Side-chain swaps in a minibinder against a YbhB/YbcL family protein

A tryptophan on a strand of the target, flanked by a short hydrophobic helix and proline-containing loops, marked the site examined here. The target was a YbhB/YbcL family Raf kinase inhibitor-like protein from Bacillota, possibly one domain of it, and the binder had 85 residues. All structures and binding effects were model predictions, and experiments might show otherwise.

Target sequence: MKINVSTENGYLPAKYSKFAEEKYQYKGNPCISFPIEFIDISGKVRSIAITFLDHDAIPLCGFTWIHWLVCNIPANINCLPENISVDNSLNVVQGQNSFASPYVGETDSNITNRYAGPTPPDKEHEYTLKVYGLDKKLDLKQGYFMNDFYKAINGHVVESDELKILAHS

Starting binder sequence: DEISEELEELFEEAMEEIAEYRKNNPNANGDDEEFAELIRKAFSIARRFLRAAMRYFRENGDDESDEALERALKAMRRLLKLFPI

Structure prediction before any mutation:
């Protein structure tokens, strides 16, 4: 399996990140998730999951920033559509991003349990998109934690692919 | 303790510098290197404040050291709300 994301010279388009127009924001956060293409999905894959992380956040706040967690994406599609995080026409399950942490204290699940677009404050950051083809659907619920995700996929990863995506500061 | 109090004062000074810069440069973002350095400075001070307050609390465990830790956590929260990643 290979993944593809449409970028502008390696950068995530403004619609999905810091300079999004107000109509693409929720309470000041870029909320429109970008589409993802899945190419040559193995016949052994039963569900697809993703992590979208910022390791360049570590020098700022001490931790990797979790921007998006998704599981139970159907394996019979070749494109995760734009805005699936809000629209959720595929009934995917979404985990908690880092806005839920005690350091931010966000309690609105429309922020904490969805795609939170990159808004790097100090320089462009490199965001890591990783996609997992799994041999089963996961028994996780909305708002799951990343540590429980890693436990759930252990021994079930058929294939994976990874992209590094820049976001303008 | 004296170290955590000094770092708290430095943090407030850093936040005032950011506010003054933004007042004079209302469209400043992370591609403005001077503004970016002010943001990095504030995060660095907040991390140092948190480290000092954690040590103070670990060594003493009293109400005063607990309050210092709470203020250090609040400083980091303020930065992450104003400058999300």
């Amino acid at each position: 399996m290979k993944i593809n994301v449409s970028t502008e010279n390696g950068y995530l388009p403004a619609k999905y990140s810091k300079f999004a127009e107000e109509k693409y924001q929720y309470k000041g956060n870029p909320c429109i998730s970008f589409p993802i293409e899945f190419i040559d999905i193995s016949g052994k894959v039963r569900s697809i999951a993703i992590t979208f992380l910022d390791h360049d956040a570590i020098p700022l706040c001490g931790f990797t920033w979790i921007h998006w967690l998704v599981c139970n994406i159907p394996a019979n599609i070749n494109c995760l559509p734009e805005n699936i995080s809000v629209d959720n026409s595929l009934n995917v399950v979404q985990g908690q991003n880092s806005f839920a942490s005690p350091y931010v204290g966000e309690t609105d699940s429309n922020i904490t349990n969805r795609y939170a677009g990159p808004t790097p404050p100090d320089k462009e950051h490199e965001y890591t998109l990783k996609v997992y083809g799994l041999d089963k659907k996961l028994d996780l619920k909305q708002g799951y934690f990343m540590n429980d995700f890693y436990k759930a996929i252990n021994g079930h990863v058929v294939e994976s692919d990874e992209l590094k995506i820049l976001a303008h500061s | 303790d004296e170290i955590s109090e000094e770092l708290e004062e430095l943090f407030e000074e850093a936040m005032e510098e950011i506010a003054e810069y933004r007042k004079n440069n209302p469209n400043a973002n992370g591609d403005d290197e001077e503004f970016a350095e002010l943001i990095r400075k504030a995060f660095s001070i907040a991390r140092r404040f948190l480290r000092a307050a954690m040590r103070y609390f670990r060594e003493n465990g009293d109400d005063e050291s607990d309050e210092a830790l709470e203020r250090a956590l609040k400083a980091m929260r303020r930065l992450l709300k104003l400058f999300p990643i």

The binder met the site with its second and third helices, the loop before helix 2 and its C-terminal tail, where Ile85 lay against the target's Trp65. Each round was compared with the reference, the best design up to that point, initially the starting binder.

Round 1 placed valine, methionine, tyrosine and phenylalanine in place of the binder's Ala36, Arg40, Phe43 and Leu80, respectively, and predicted affinity stood below that of the reference. Phe80, in helix 3, added the target's Cys61, Phe63 and Tyr103 to leucine's contacts with Trp65 and Val104. Val36 and Tyr43 kept their partners, but uncharged Met40 gave up the salt bridge and hydrogen bond to target Asp122. That loss may have outweighed the extra packing, although no swap was isolated.

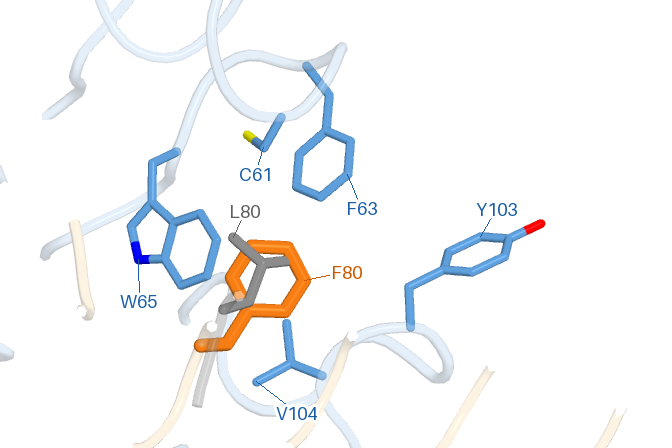
Phenylalanine in place of Leu80 near target Phe63, Trp65 and Tyr103, with the old side chain gray, the new one orange and target residues blue. In every panel, a dashed line is a polar contact in that particular model; the discussion ignores those that don't recur across predictions.

Round 2 evaluated lysine in place of the binder's Asn29, Arg47 and Ile85, with leucine in place of Phe43, and the result was predicted to bind far more loosely. No bound arrangement could be modelled reliably. Ile85 had sat among the target's Ala57, Leu60, Cys61 and Trp65, plausibly a poor setting for a charge. Arg47's hydrogen bonds to the backbone of target Pro59 and Leu60 were also at risk.

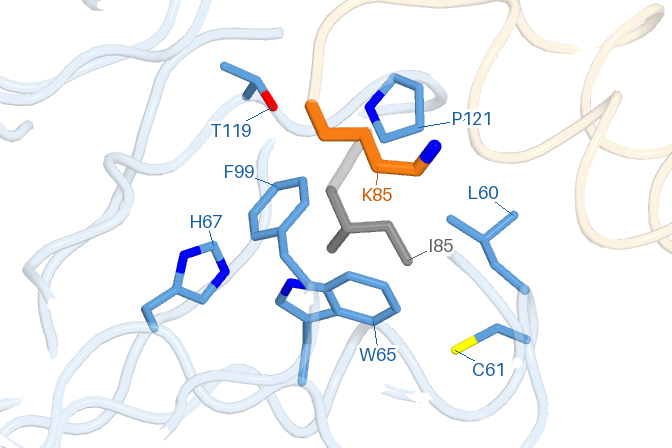
Lysine in place of Ile85, laid onto the earlier design's pose, near target Leu60, Trp65 and Thr119.

In round 3, glutamate in place of the binder's Asn29 left predicted potency about equal. This loop residue still rested on target Phe19 and gained a salt bridge to Lys18, while binder Lys81 lost touch with target Val104. The new charge pair may have repaid little more than the cost of shedding water.

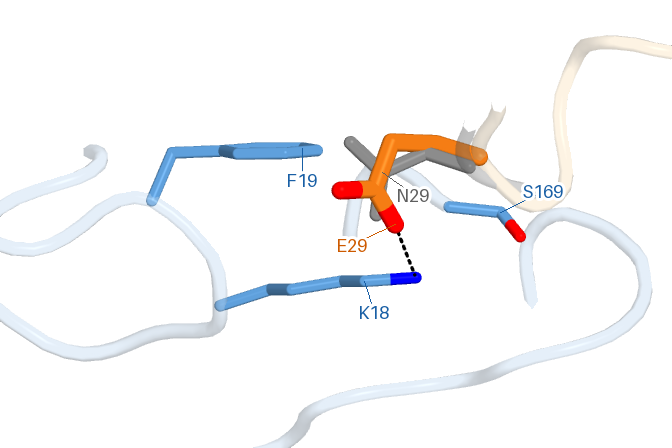
Glutamate in place of Asn29 beside target Lys18 and Phe19.

With glutamate, alanine, tyrosine and glutamine in place of Ile39, Met76, Arg77 and Leu80, respectively, the round 4 binder was predicted to grip far worse. Its position on the target was uncertain. Ile39 had covered target Pro121, a nonpolar ring ill suited to a carboxylate, and the other swaps altered the face of helix 3 that met the target's Tyr103 and Val104. Their separate effects were unknown.

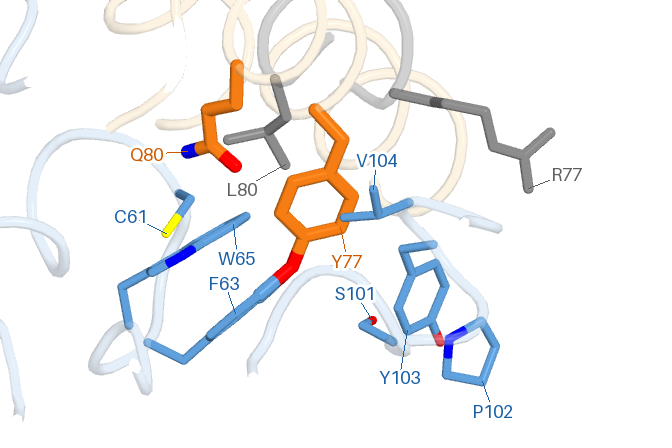
Glutamine in place of Leu80 and tyrosine in place of Arg77 near target Trp65, Tyr103 and Val104.

Round 5 combined glycine in place of the binder's Asp31, asparagine in place of Arg40 and Leu50, and histidine in place of Ile85, and predicted affinity went down. Gly31 kept the main-chain hydrogen bond to target Ser169, and position 50 had no lasting contact either way. His85 retained isoleucine's contacts and added target Pro121. Short, neutral Asn40 only grazed target Leu60 and Asp122, again suggesting a cost for losing the salt bridge, though burying a polar histidine could also have contributed.

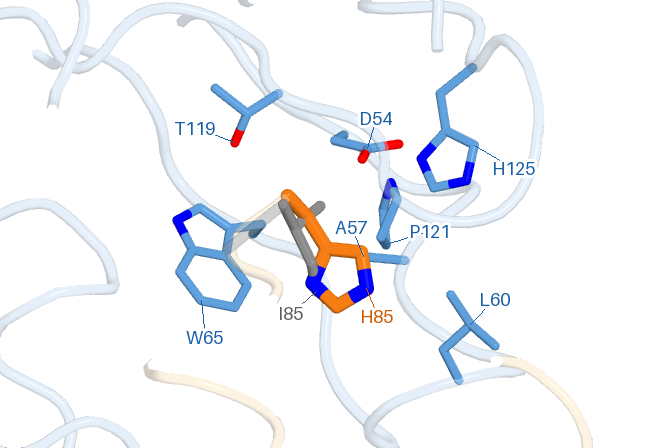
Histidine in place of Ile85 among target Ala57, Leu60, Trp65 and Pro121.

In round 6, predicted affinity after putting glycine in place of the binder's Asp1 stood about level with the reference. Neither residue engaged the target from the N-terminus.

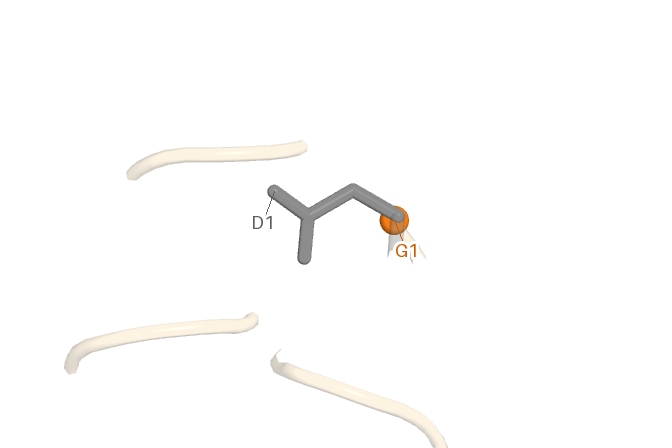
Glycine in place of Asp1, with no target residue close enough to be drawn.

Round 7 tested histidine in place of the binder's Arg77, which gave about as tight a binder in the model. Arginine had hydrogen-bonded to the backbone of target Pro102 and lain against Tyr103 and Val104. Histidine touched Val104 and bonded to its backbone instead, while binder Met76 picked up Tyr103. One hold on this loop apparently substituted for another.

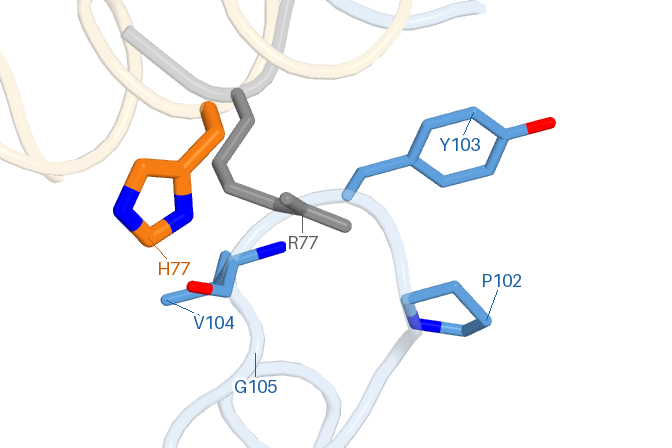
Histidine in place of Arg77 beside the target loop from Pro102 to Gly105.

In round 8, tyrosine in place of the binder's Ala36 rendered it far less potent in the prediction. Alanine, in helix 2, had touched only target Asp122, whereas tyrosine also reached Lys123 and Ser169 and hydrogen-bonded to the Ser169 backbone. However, binder Asp31 lost its own bond to Ser169, and Arg77 and Lys81 came away from target Tyr103 and Val104, respectively. The bulky ring probably nudged the binder out of its seat.

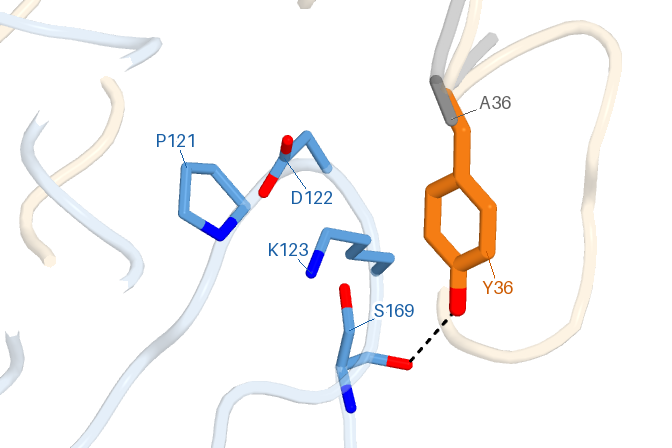
Tyrosine in place of Ala36 near target Asp122, Lys123 and Ser169.

With tryptophan, phenylalanine, tyrosine and lysine in place of Ile39, Arg40, Phe43 and Leu73, respectively, the round 9 binder had a far worse predicted grip. No dependable complex emerged. Possible causes included aromatic crowding along helix 2, loss of the salt bridge to target Asp122, and a charge where leucine had met target Tyr103.

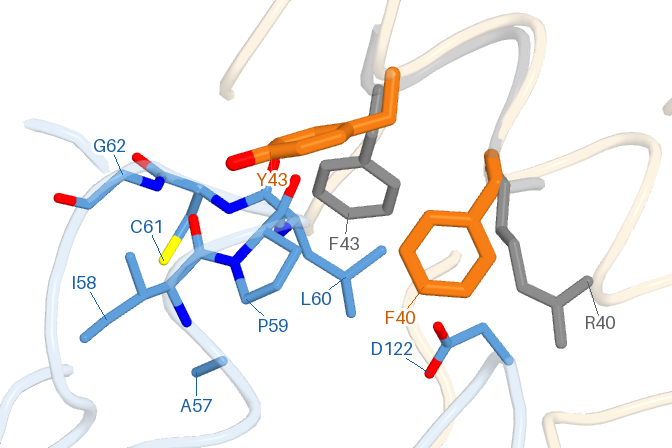
Phenylalanine in place of Arg40 and tyrosine in place of Phe43, laid onto the earlier design's pose, near target Leu60, Cys61 and Asp122.

Round 10 combined tyrosine, alanine, glutamine and asparagine in place of the binder's Phe43, Arg58, Arg77 and Leu80, respectively, and predicted affinity went up. Tyr43 added target Cys61 to its Leu60 contact, while position 58 remained outside the interface. Gln77 kept arginine's contacts and reached target Gly105. Asn80 still lay against target Trp65 and Val104 and now hydrogen-bonded to the Tyr103 backbone. Elsewhere, binder Leu50 met target Tyr103, Ile85 met Pro121, and Lys81 shifted from Val104 to Gly105.

Amides pair well with exposed backbone, which may explain the gain, but no swap could be credited alone. Tyr43 had also appeared in two losing combinations, as had glutamine at position 80 in one. All four swaps were carried into the new reference.

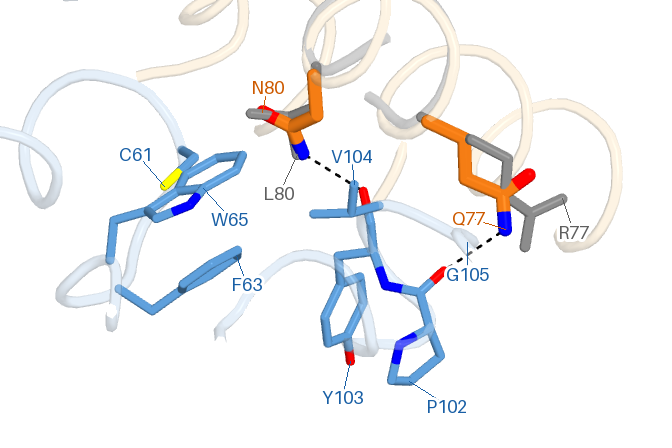
Asparagine in place of Leu80 and glutamine in place of Arg77 near target Trp65, Pro102, Tyr103 and Val104.

In round 11, computed affinity with arginine in place of the binder's Glu59 stood roughly level with the reference. This helix 2 position made no lasting target contact with either charge, and the swap was dropped.

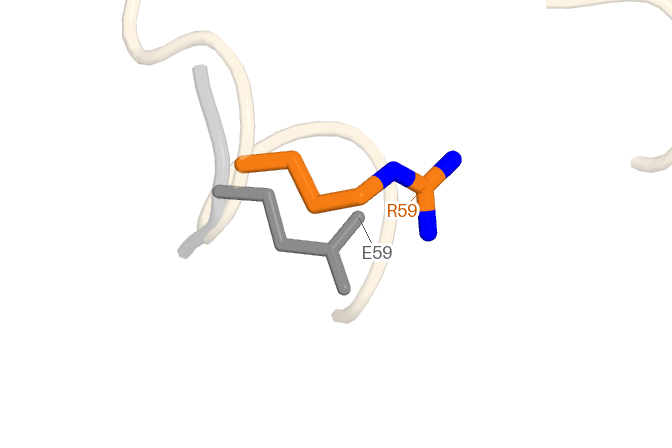
Arginine in place of Glu59, with no target residue close enough to be drawn.

Round 12 evaluated isoleucine in place of the binder's Leu73, and the result was a tighter predicted binder. Leucine, in helix 3, had leaned on target Tyr103, whereas isoleucine only brushed Pro102 and Tyr103. The contacts did not explain the gain. This design became the reference.

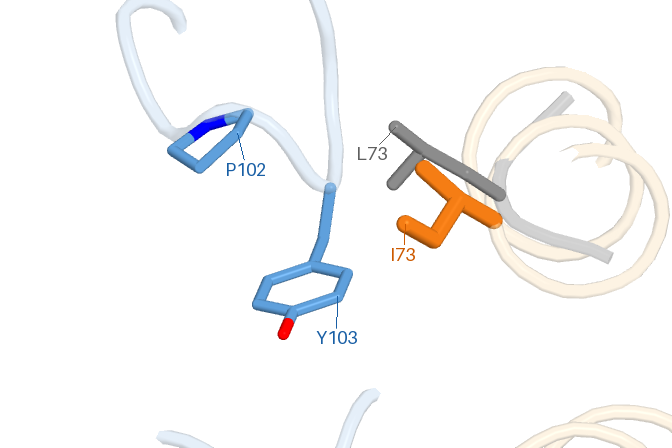
Isoleucine in place of Leu73 beside target Pro102 and Tyr103.

In round 13, glutamate in place of Asn29, now on the updated reference, left the binder about equally potent in the model. It again kept target Phe19 and formed a salt bridge with Lys18, this time with no contact lost elsewhere, suggesting that the pair itself was worth little. Asn29 was retained.

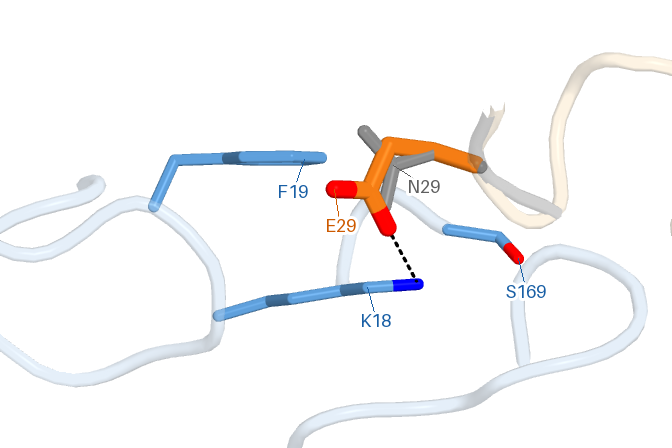
Glutamate in place of Asn29 near target Lys18, Phe19 and Ser169.

With histidine in place of Gly30, the round 14 binder was predicted to grip far worse. The loop glycine had skimmed the target's Lys18, Pro121, Asp122, Lys123 and Ser169. Histidine pressed on Ser169 alone, and binder Asn29 lost target Phe19. The loop probably needed glycine's small size or backbone freedom to approach so closely.

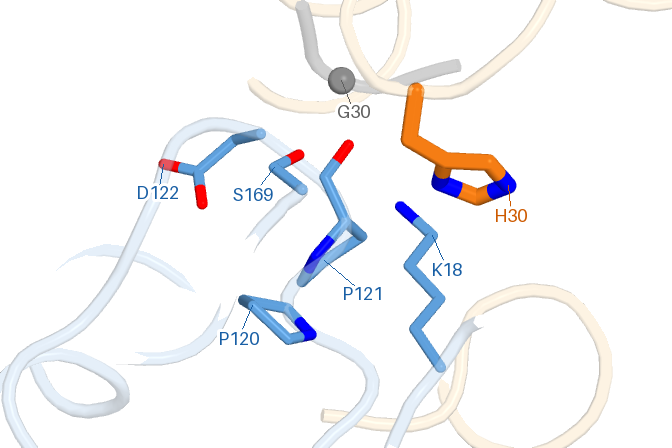
Histidine in place of Gly30 near target Lys18, Asp122 and Ser169.

Round 15 put proline in place of the binder's Ile85, and predicted affinity rose. Proline gave up the target's Leu60, Cys61 and Pro121 and a hydrogen bond to Tyr127. It kept Ala57, Trp65 and the main-chain bond to Thr119, and its backbone formed a further bond with Thr119. Binder Pro84 gained target Trp65, Lys81 regained Val104, and Asn29 hydrogen-bonded to Lys18. A compact, rigid, nonpolar ring may have seated the tail better, and the swap was kept.

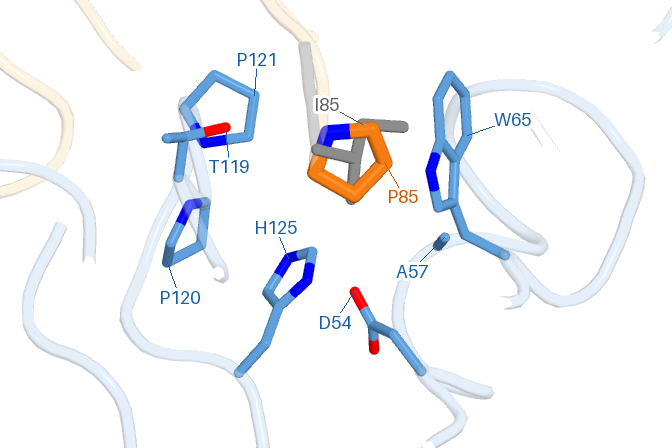
Proline in place of Ile85 near target Ala57, Trp65 and Thr119.

The round 15 design was the best overall, with a confidently modelled interface and far better predicted binding than the start. It carried Tyr43, Ala58, Ile73, Gln77, Asn80 and Pro85.

Final binder sequence: DEISEELEELFEEAMEEIAEYRKNNPNANGDDEEFAELIRKAYSIARRFLRAAMRYFAENGDDESDEALERAIKAMQRLNKLFPP

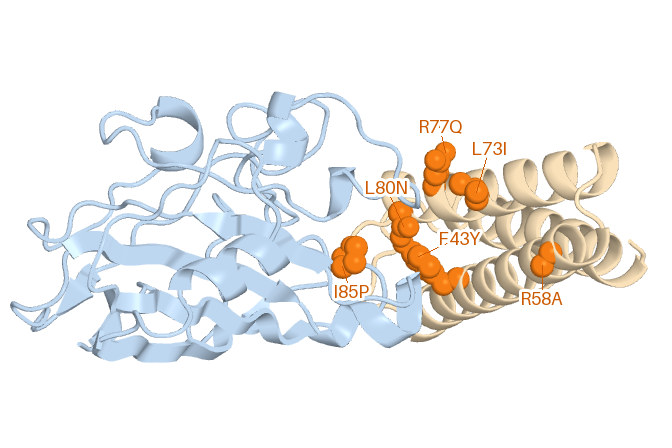
The whole final complex, with the target pale blue, the binder pale orange and side chains that differ from the start as orange spheres.

The predictions favored a compact nonpolar tail, with binder Pro84 and Pro85 against target Trp65 and their backbone bonded to Thr119. On helix 2, they favored nonpolar Ile39 over target Pro121, Arg40 paired with Asp122, an aromatic residue at 43 against Leu60, and Arg47 bonding to the backbone of Pro59 and Leu60. On helix 3, they favored isoleucine at 73 and the amides Gln77 and Asn80 along the target's Pro102 to Gly105 loop. Support for positions 39, 40, 43, 47 and 80 came only from combined swaps and modelled contacts.

The predictions most clearly disfavored bulk at binder positions 30 and 36, where glycine and alanine allowed a close approach. Removing Arg40, or placing a charge at 39, 73 or 85, occurred only in losing combinations. An added salt bridge at 29 and charge changes away from the site brought no predicted benefit.